The target was a GCN5-related N-acetyltransferase from Actinomycetes. Its site was a largely helical surface, where leucines, alanines and a tryptophan lay among arginines and histidines.

Target sequence: MTVHIDQAAPHEIEACAAIFAAAFLDDAVLRAFVRGDHHREERLTEMLVAELRSGPAYSGVIDVARTEPGGPPVGAAAWEGPDGHAPWWVRLGQAPRLLHAIGLRHARPSLRALAAFGEARPTDPHWYLADIAVAPTAQGLGVGSALLRHRLGAIDDGPRLPAYLEATTPGSRRLYTRWGFEPTGRIVVDDAEATAMTRPAAA

Starting binder, a 70-residue minibinder: MSDDILEELFKHDAAAIVRLALEGTDDEEEIRRALEEILRRLGVTDPEELSELLDDAMGLYEFYRYIIFN

This is the structural model for those sequences.
Amino acid sequence: MTVHIDQAAPHEIEACAAIFAAAFLDDAVLRAFVRGDHHREERLTEMLVAELRSGPAYSGVIDVARTEPGGPPVGAAAWEGPDGHAPWWVRLGQAPRLLHAIGLRHARPSLRALAAFGEARPTDPHWYLADIAVAPTAQGLGVGSALLRHRLGAIDDGPRLPAYLEATTPGSRRLYTRWGFEPTGRIVVDDAEATAMTRPAAA
Amino acid sequence: MSDDILEELFKHDAAAIVRLALEGTDDEEEIRRALEEILRRLGVTDPEELSELLDDAMGLYEFYRYIIFN
């Protein structure tokens, strides 16, 4: 299978969010934000649209994998750049969508989870992998590796900065280890946990 | 019924909550009084219902404040 990688167009943000939502539907860490089963995939998609517009789409990059040039995304990786977390007013503009997806009565527990991830995040300049997933109907994890190879290669060829992510499963931790990420901490969210992982800047 | 009131707060008074968060006061009682006033204007008169909705409204305020300052 030949994978073509380019960047999501602005109109493709919802498609990328849908890929992530389908892949993360049973993710225990994301259950800290979107609880219950009522329209859960739709609510996760809405939450992820808000997330993408609060960082990766604003001041980062959303890489997409396609099976042919110009075709629909079959995988995506959303990155925040080193200087590029969105300003508070941009993030505030996404807060209503985020709160509606989370549930208006669940703001406080979700805030505790958000703060835990924020506390773990490095303060020095770094690339942040916010989300990566392959469409459930796509075959093989080779798409995920291609997305990682593409962006980590660009990081190494450009401004050589570290990369950071939070791994939520043992499988994803193994994948990220193969790509040079090392565990740097543990993030506990309700009764689930994530592993903070950092990839040092290339020498 | 309480869910309808939260939706009205969310739809009509988000700007008021945002302005309150932007003012940056540390006085929790001042924040609670402002939110209580909004809830009373939305028709909440039962003390137990008001107390429960006020806790929810405080959560919304804290969420907006986190985004502004973090």

The binder met this site through its first and third helices. All structures and binding outcomes came from computational predictions, and none was measured. Each trial mutated the best binder so far, called the reference.

## Trial 1: M58W and Y64G

Both mutations fell in binder helix 3, where Met58 grazed the target's Arg108 and Tyr64 lay against its Leu92, Ala95 and Leu99. After M58W and Y64G, the binder showed a large loss in predicted affinity and was discarded. It could not be placed reliably on the target. Glycine removes the aromatic ring and tends to destabilize helices, a plausible cause, although the bulky tryptophan may have contributed.

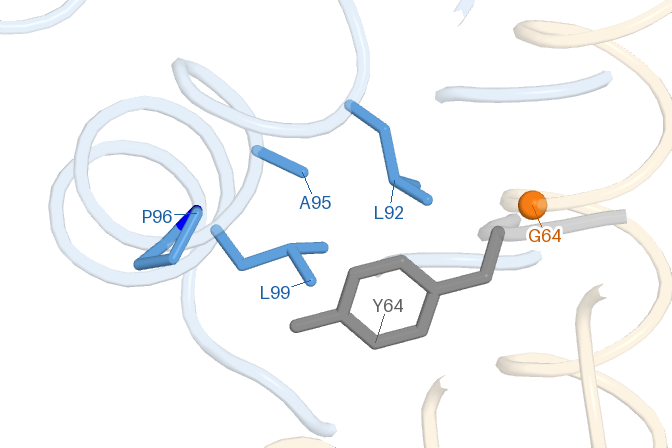
Y64G is shown with the old side chain in gray, the new residue in orange, and target Leu92, Ala95, Pro96 and Leu99 in blue. Here and below, any dashes link polar atoms that lie close in one sampled model; the text counts only contacts that most of the models share.

## Trial 2: D56E and Y64V

Binder Asp56 formed a salt bridge with target Arg105, while Tyr64 covered the patch around target Leu92 and Leu99. The variant's predicted affinity fell steeply, and the reference stayed. No dependable binding arrangement emerged. Since glutamate preserves the charge, suspicion fell mainly on valine, which is probably too short to replace a tyrosine ring.

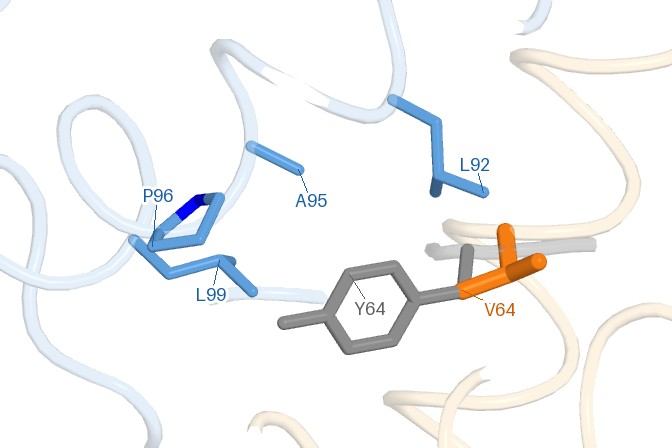
Y64V is shown beside target Leu92, Ala95, Pro96 and Leu99.

## Trial 3: A34P

Ala34, in binder helix 2, had no lasting contact with the target. The predicted change in binding for A34P was an increase, and this variant became the reference. Pro34 also stayed clear of the target, so contacts did not explain the gain. Proline restricts the backbone and might have adjusted the fold.

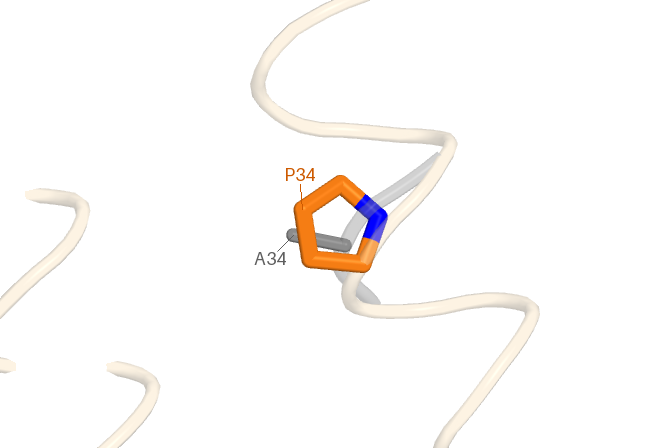
A34P is shown with no target residue near enough to draw.

## Trial 4: S2D and I68W

Near opposite ends of the binder, Ser2 brushed target Arg105 and Ile68 rested on target Trp88. Introducing S2D and I68W greatly decreased predicted affinity, so neither was kept. The complex had no trustworthy geometry. An aspartate should suit a nearby arginine, which made crowding by the large new tryptophan the likelier explanation.

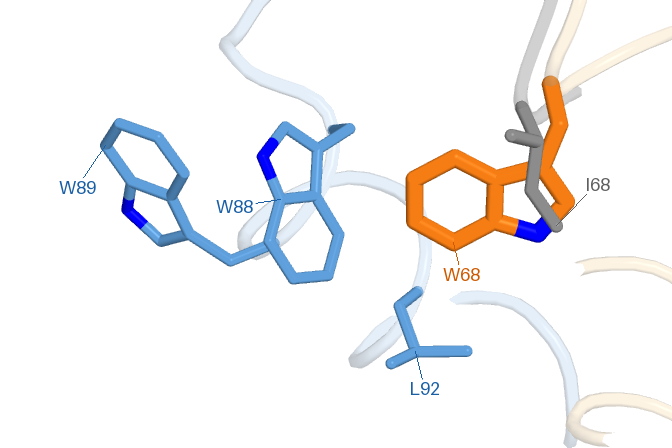
I68W is shown near target Trp88, Trp89 and Leu92.

## Trial 5: L6W and L60D

Binder Leu6, in helix 1, touched target Leu104, and Leu60, in helix 3, touched both Leu99 and Leu104. Together, L6W and L60D were predicted to lower binding sharply and were dropped. The binder's position became uncertain. Burying an aspartate against leucines is costly, and tryptophan may have been too large, but these effects could not be separated.

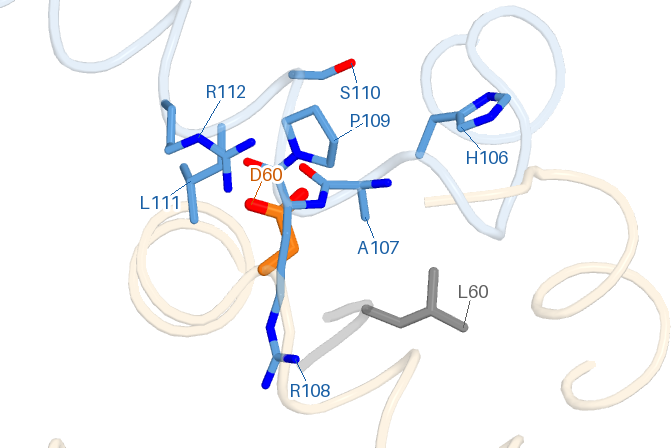
L60D, with the variant laid onto the reference pose, is shown with the target stretch from His106 to Arg112.

## Trial 6: F10R and L20P

In binder helix 1, Phe10 nestled against target Pro96, Leu99 and Leu104, whereas Leu20 made no steady target contact. With F10R and L20P, modelled engagement was severely impaired, and the reference stood. No convincing complex was found. Arginine brought charge to a nonpolar patch, and proline could have broken the helix, so either might have sufficed.

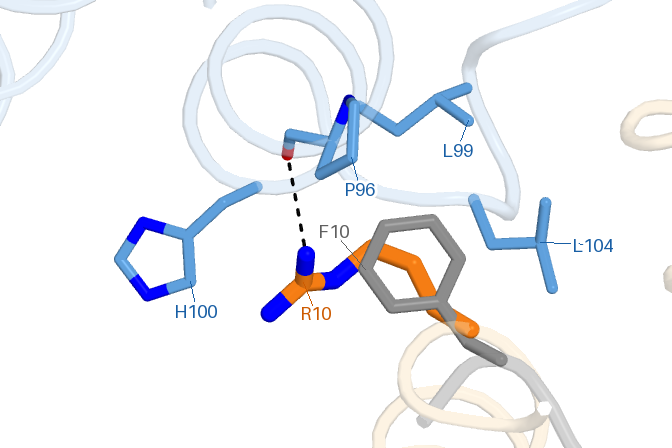
F10R is shown among target Pro96, Leu99, His100 and Leu104.

## Trial 7: E7K and F10R

Binder Glu7 formed a hydrogen bond with target His100, a helical turn from Phe10 and its nonpolar contacts. After E7K and F10R, predicted affinity was far below that of the reference, and the pair was set aside. Placement was again unreliable. This recurrence without proline strengthened the case against Arg10, though lysine also removed a hydrogen-bond acceptor and added positive charge near an arginine-rich site.

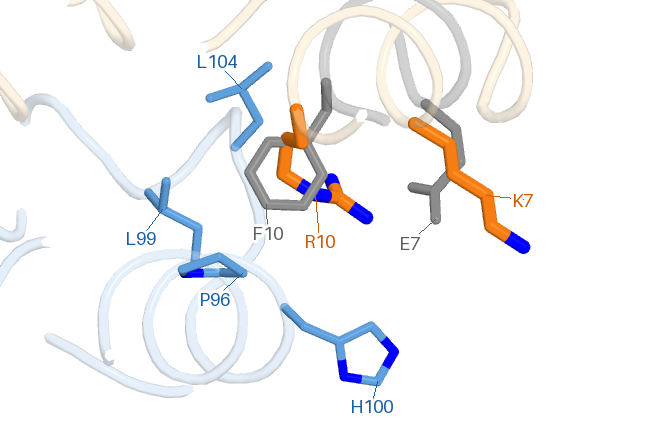
E7K and F10R are shown near target Pro96, Leu99, His100 and Leu104.

## Trial 8: L6F and E62Q

Binder Leu6 leaned on target Leu104, and Glu62, in helix 3, formed a salt bridge with target Arg108. The variant's computed affinity decreased greatly, leaving the reference in place. Its docking was unresolved. Glutamine cannot form the salt bridge, and phenylalanine, like the earlier tryptophan, may have fitted poorly in the leucine's space.

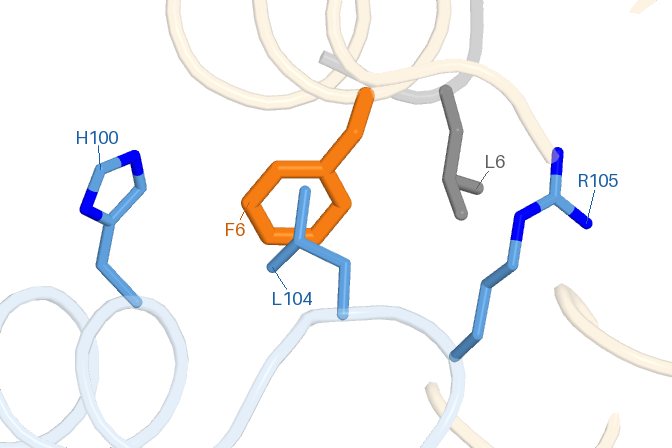
L6F, with the variant laid onto the reference pose, is shown near target His100, Leu104 and Arg105.

## Trial 9: L60M

Binder Leu60 sat against target Leu99 and Leu104. The predicted change for L60M was a large decrease in binding, and leucine was retained. Met60 only skimmed target Leu104 and Ala107, and the hydrogen bond from binder Glu7 to target His100 disappeared. Hydrophobicity alone was evidently insufficient here. Leucine's branched shape probably filled the space better than flexible methionine or charged aspartate.

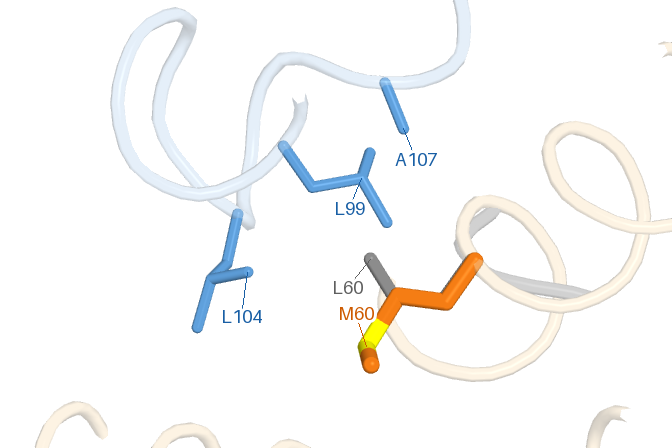
L60M is shown beside target Leu99, Leu104 and Ala107.

## Trial 10: D56E and E62L

Binder Asp56 and Glu62 formed salt bridges with target Arg105 and Arg108, respectively. Introducing D56E and E62L decreased predicted affinity, and neither was carried forward. Glu56 kept its bridge, but Leu62 merely grazed target Arg108 and Leu111. Binder Asp55 gained a backbone hydrogen bond with Arg108, while Glu7 lost its bond to target His100. The missing charge at position 62 seemed the likeliest cause.

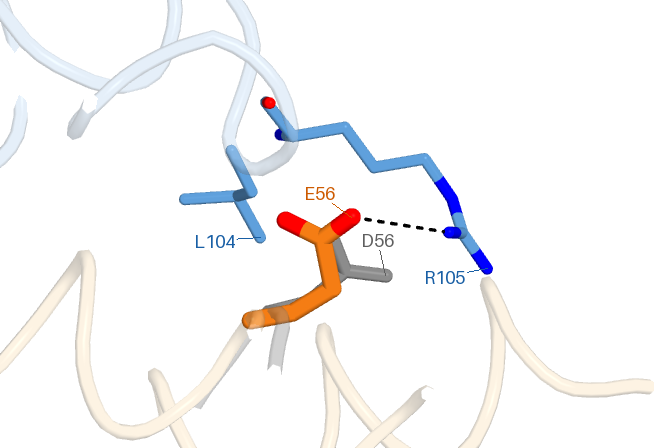
D56E is shown beside target Leu104 and Arg105.

## Trial 11: I67E

Ile67, late in binder helix 3, contacted target Arg91, Leu92 and Ala95 and shared a backbone hydrogen bond with Arg91. Introducing I67E was predicted to lower binding drastically, so isoleucine stayed. The variant had no well-defined place on the target. Although a nearby arginine might seem to invite glutamate, this position apparently needed nonpolar packing more than a charge partner.

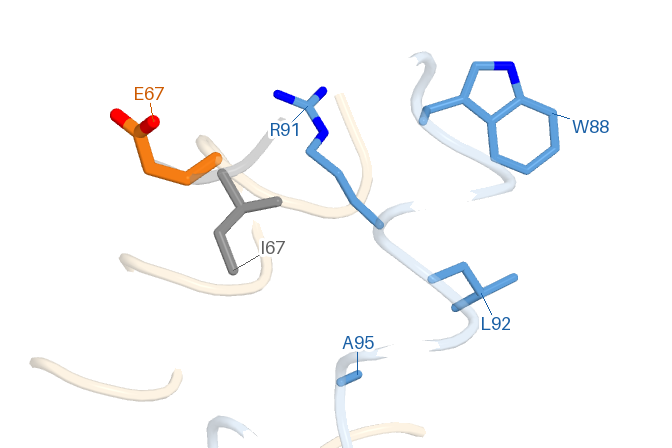
I67E is shown near target Trp88, Arg91, Leu92 and Ala95.

## Trial 12: F10A and Y64K

Binder Phe10 and Tyr64 flanked target Leu99, the former also reaching Pro96 and Leu104, the latter Leu92 and Ala95. With F10A and Y64K, predicted engagement was greatly weakened, and both were rejected. No reliable pose remained. Losing both rings probably stripped away central packing, though neither mutation was tested alone.

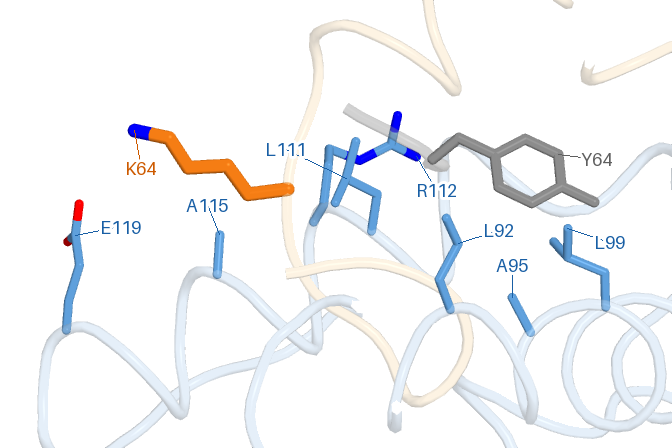
Y64K, with the variant laid onto the reference pose, is shown with target residues including Leu92, Ala95, Leu99 and Leu111.

## Trial 13: E62G

Binder Glu62 paired with target Arg108. After E62G, the binder showed a loss in predicted affinity, and the reference was unchanged. Gly62 made only faint contact with target Leu111. Glutamine, leucine and glycine had all removed the charge and all accompanied losses, suggesting that the salt bridge mattered, although glycine may also have loosened the helix.

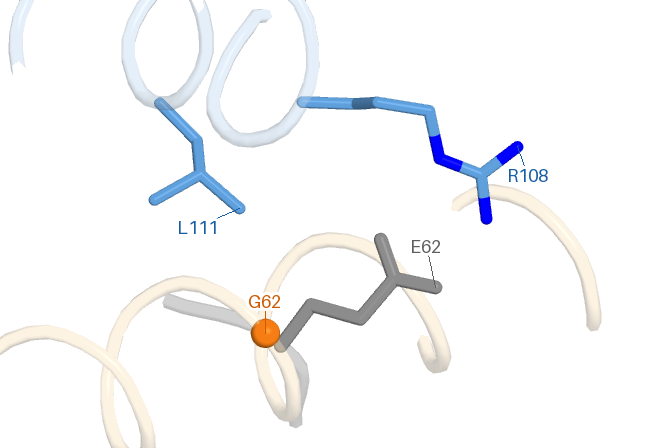
E62G is shown near target Arg108 and Leu111.

## Trial 14: F10Y and I68V

Binder Phe10 contacted target Pro96, Leu99 and Leu104, and Ile68 contacted target Trp88. The variant's predicted affinity increased, making it the new reference. Tyr10 kept the ring's contacts and added target His100, while Val68 still met Trp88. Binder Tyr66 and Ile67 lost touch with target Ala115 and Ala95, respectively. Tyrosine's longer reach may have helped, but the credit belonged to the pair.

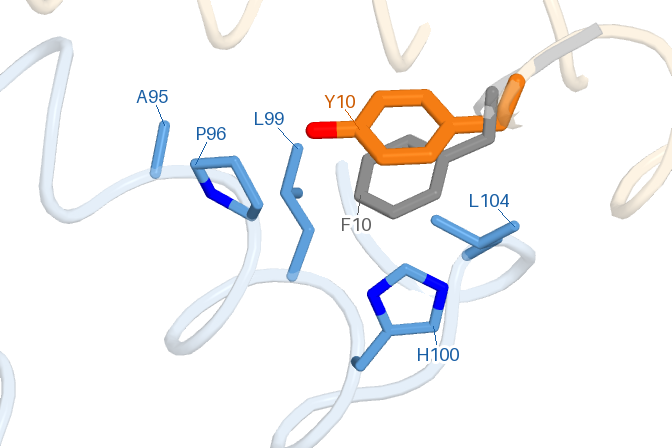
F10Y is shown among target Ala95, Pro96, Leu99, His100 and Leu104.

## Trial 15: S2D and L9F

In binder helix 1, Ser2 lightly touched target Arg105, and Leu9 had no consistent target contact. The computed change for S2D with L9F was an increase in binding, and both entered the reference. Asp2 gained a backbone hydrogen bond with Arg105, while Phe9 remained off the interface. Binder Tyr66 regained target Ala115, and Glu7 lost its packing with target Leu104. The new bond may have helped, and the result pointed further toward I68W as the problem in trial 4.

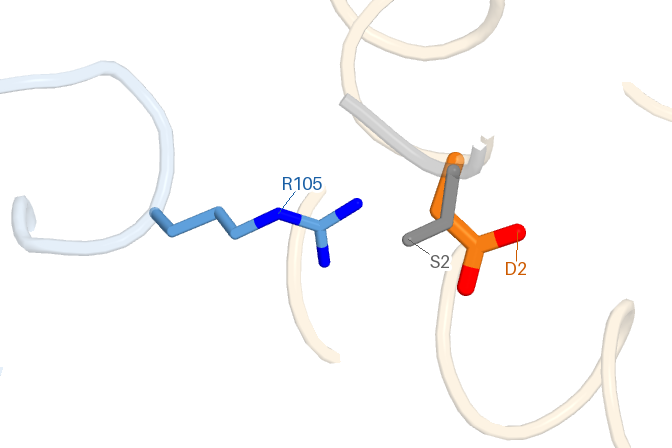
S2D is shown beside target Arg105.

## Trial 16: A16L and V18A

Also in binder helix 1, Ala16 made no steady target contact and Val18 just reached target Leu92. Introducing A16L and V18A increased predicted affinity, and both were kept. Leu16 stayed off the target and Ala18 still only brushed Leu92, but binder Val68 now rested against that leucine. The benefit was probably indirect, perhaps through repacking between the binder's helices.

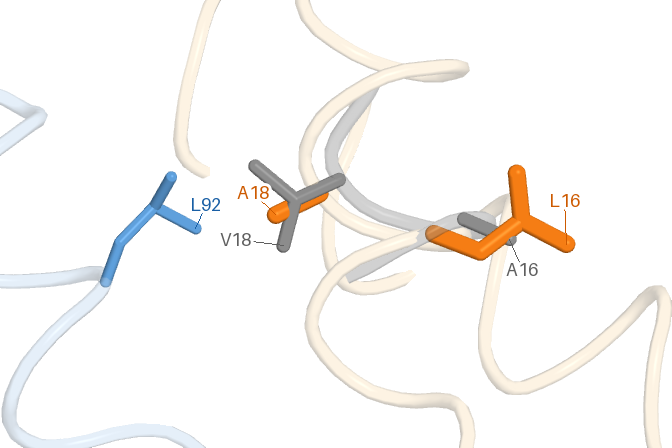
A16L and V18A are shown with target Leu92.

## What the predictions favored

The best design came from trial 16 and carried S2D, L9F, F10Y, A16L, V18A, A34P and I68V. Its interface was modelled with confidence, and its predicted binding was far better than that of the starting binder.

Final binder: MDDDILEEFYKHDAALIARLALEGTDDEEEIRRPLEEILRRLGVTDPEELSELLDDAMGLYEFYRYIVFN

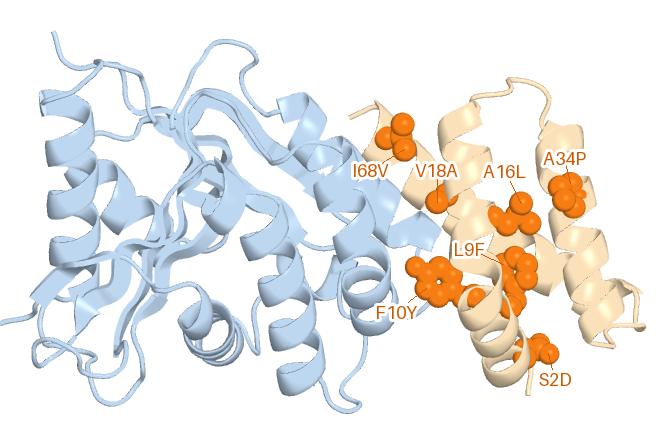
The final complex is shown with the target in pale blue, the binder in pale orange, and side chains that differ from the start as orange spheres.

The predictions favored a nonpolar center over target Leu92, Leu99 and Leu104. On the binder, this meant aromatic rings at positions 10 and 64, leucine at 6 and especially 60, isoleucine at 67, and a modest branched side chain at 68. Binder Leu22, Phe63 and Tyr66 extended this surface, although they were never varied.

Around that center, the models favored acidic binder residues: Asp3 and Asp56 facing target Arg105, Glu62 facing Arg108, and Glu7 bonding to His100. The changes to avoid were charge in the nonpolar center, a different shape at position 60, and loss of the acid at 62. On the weaker evidence of paired mutations, the predictions also disfavored removing the rings at 10 and 64 or placing bulky aromatics at 6 and 68.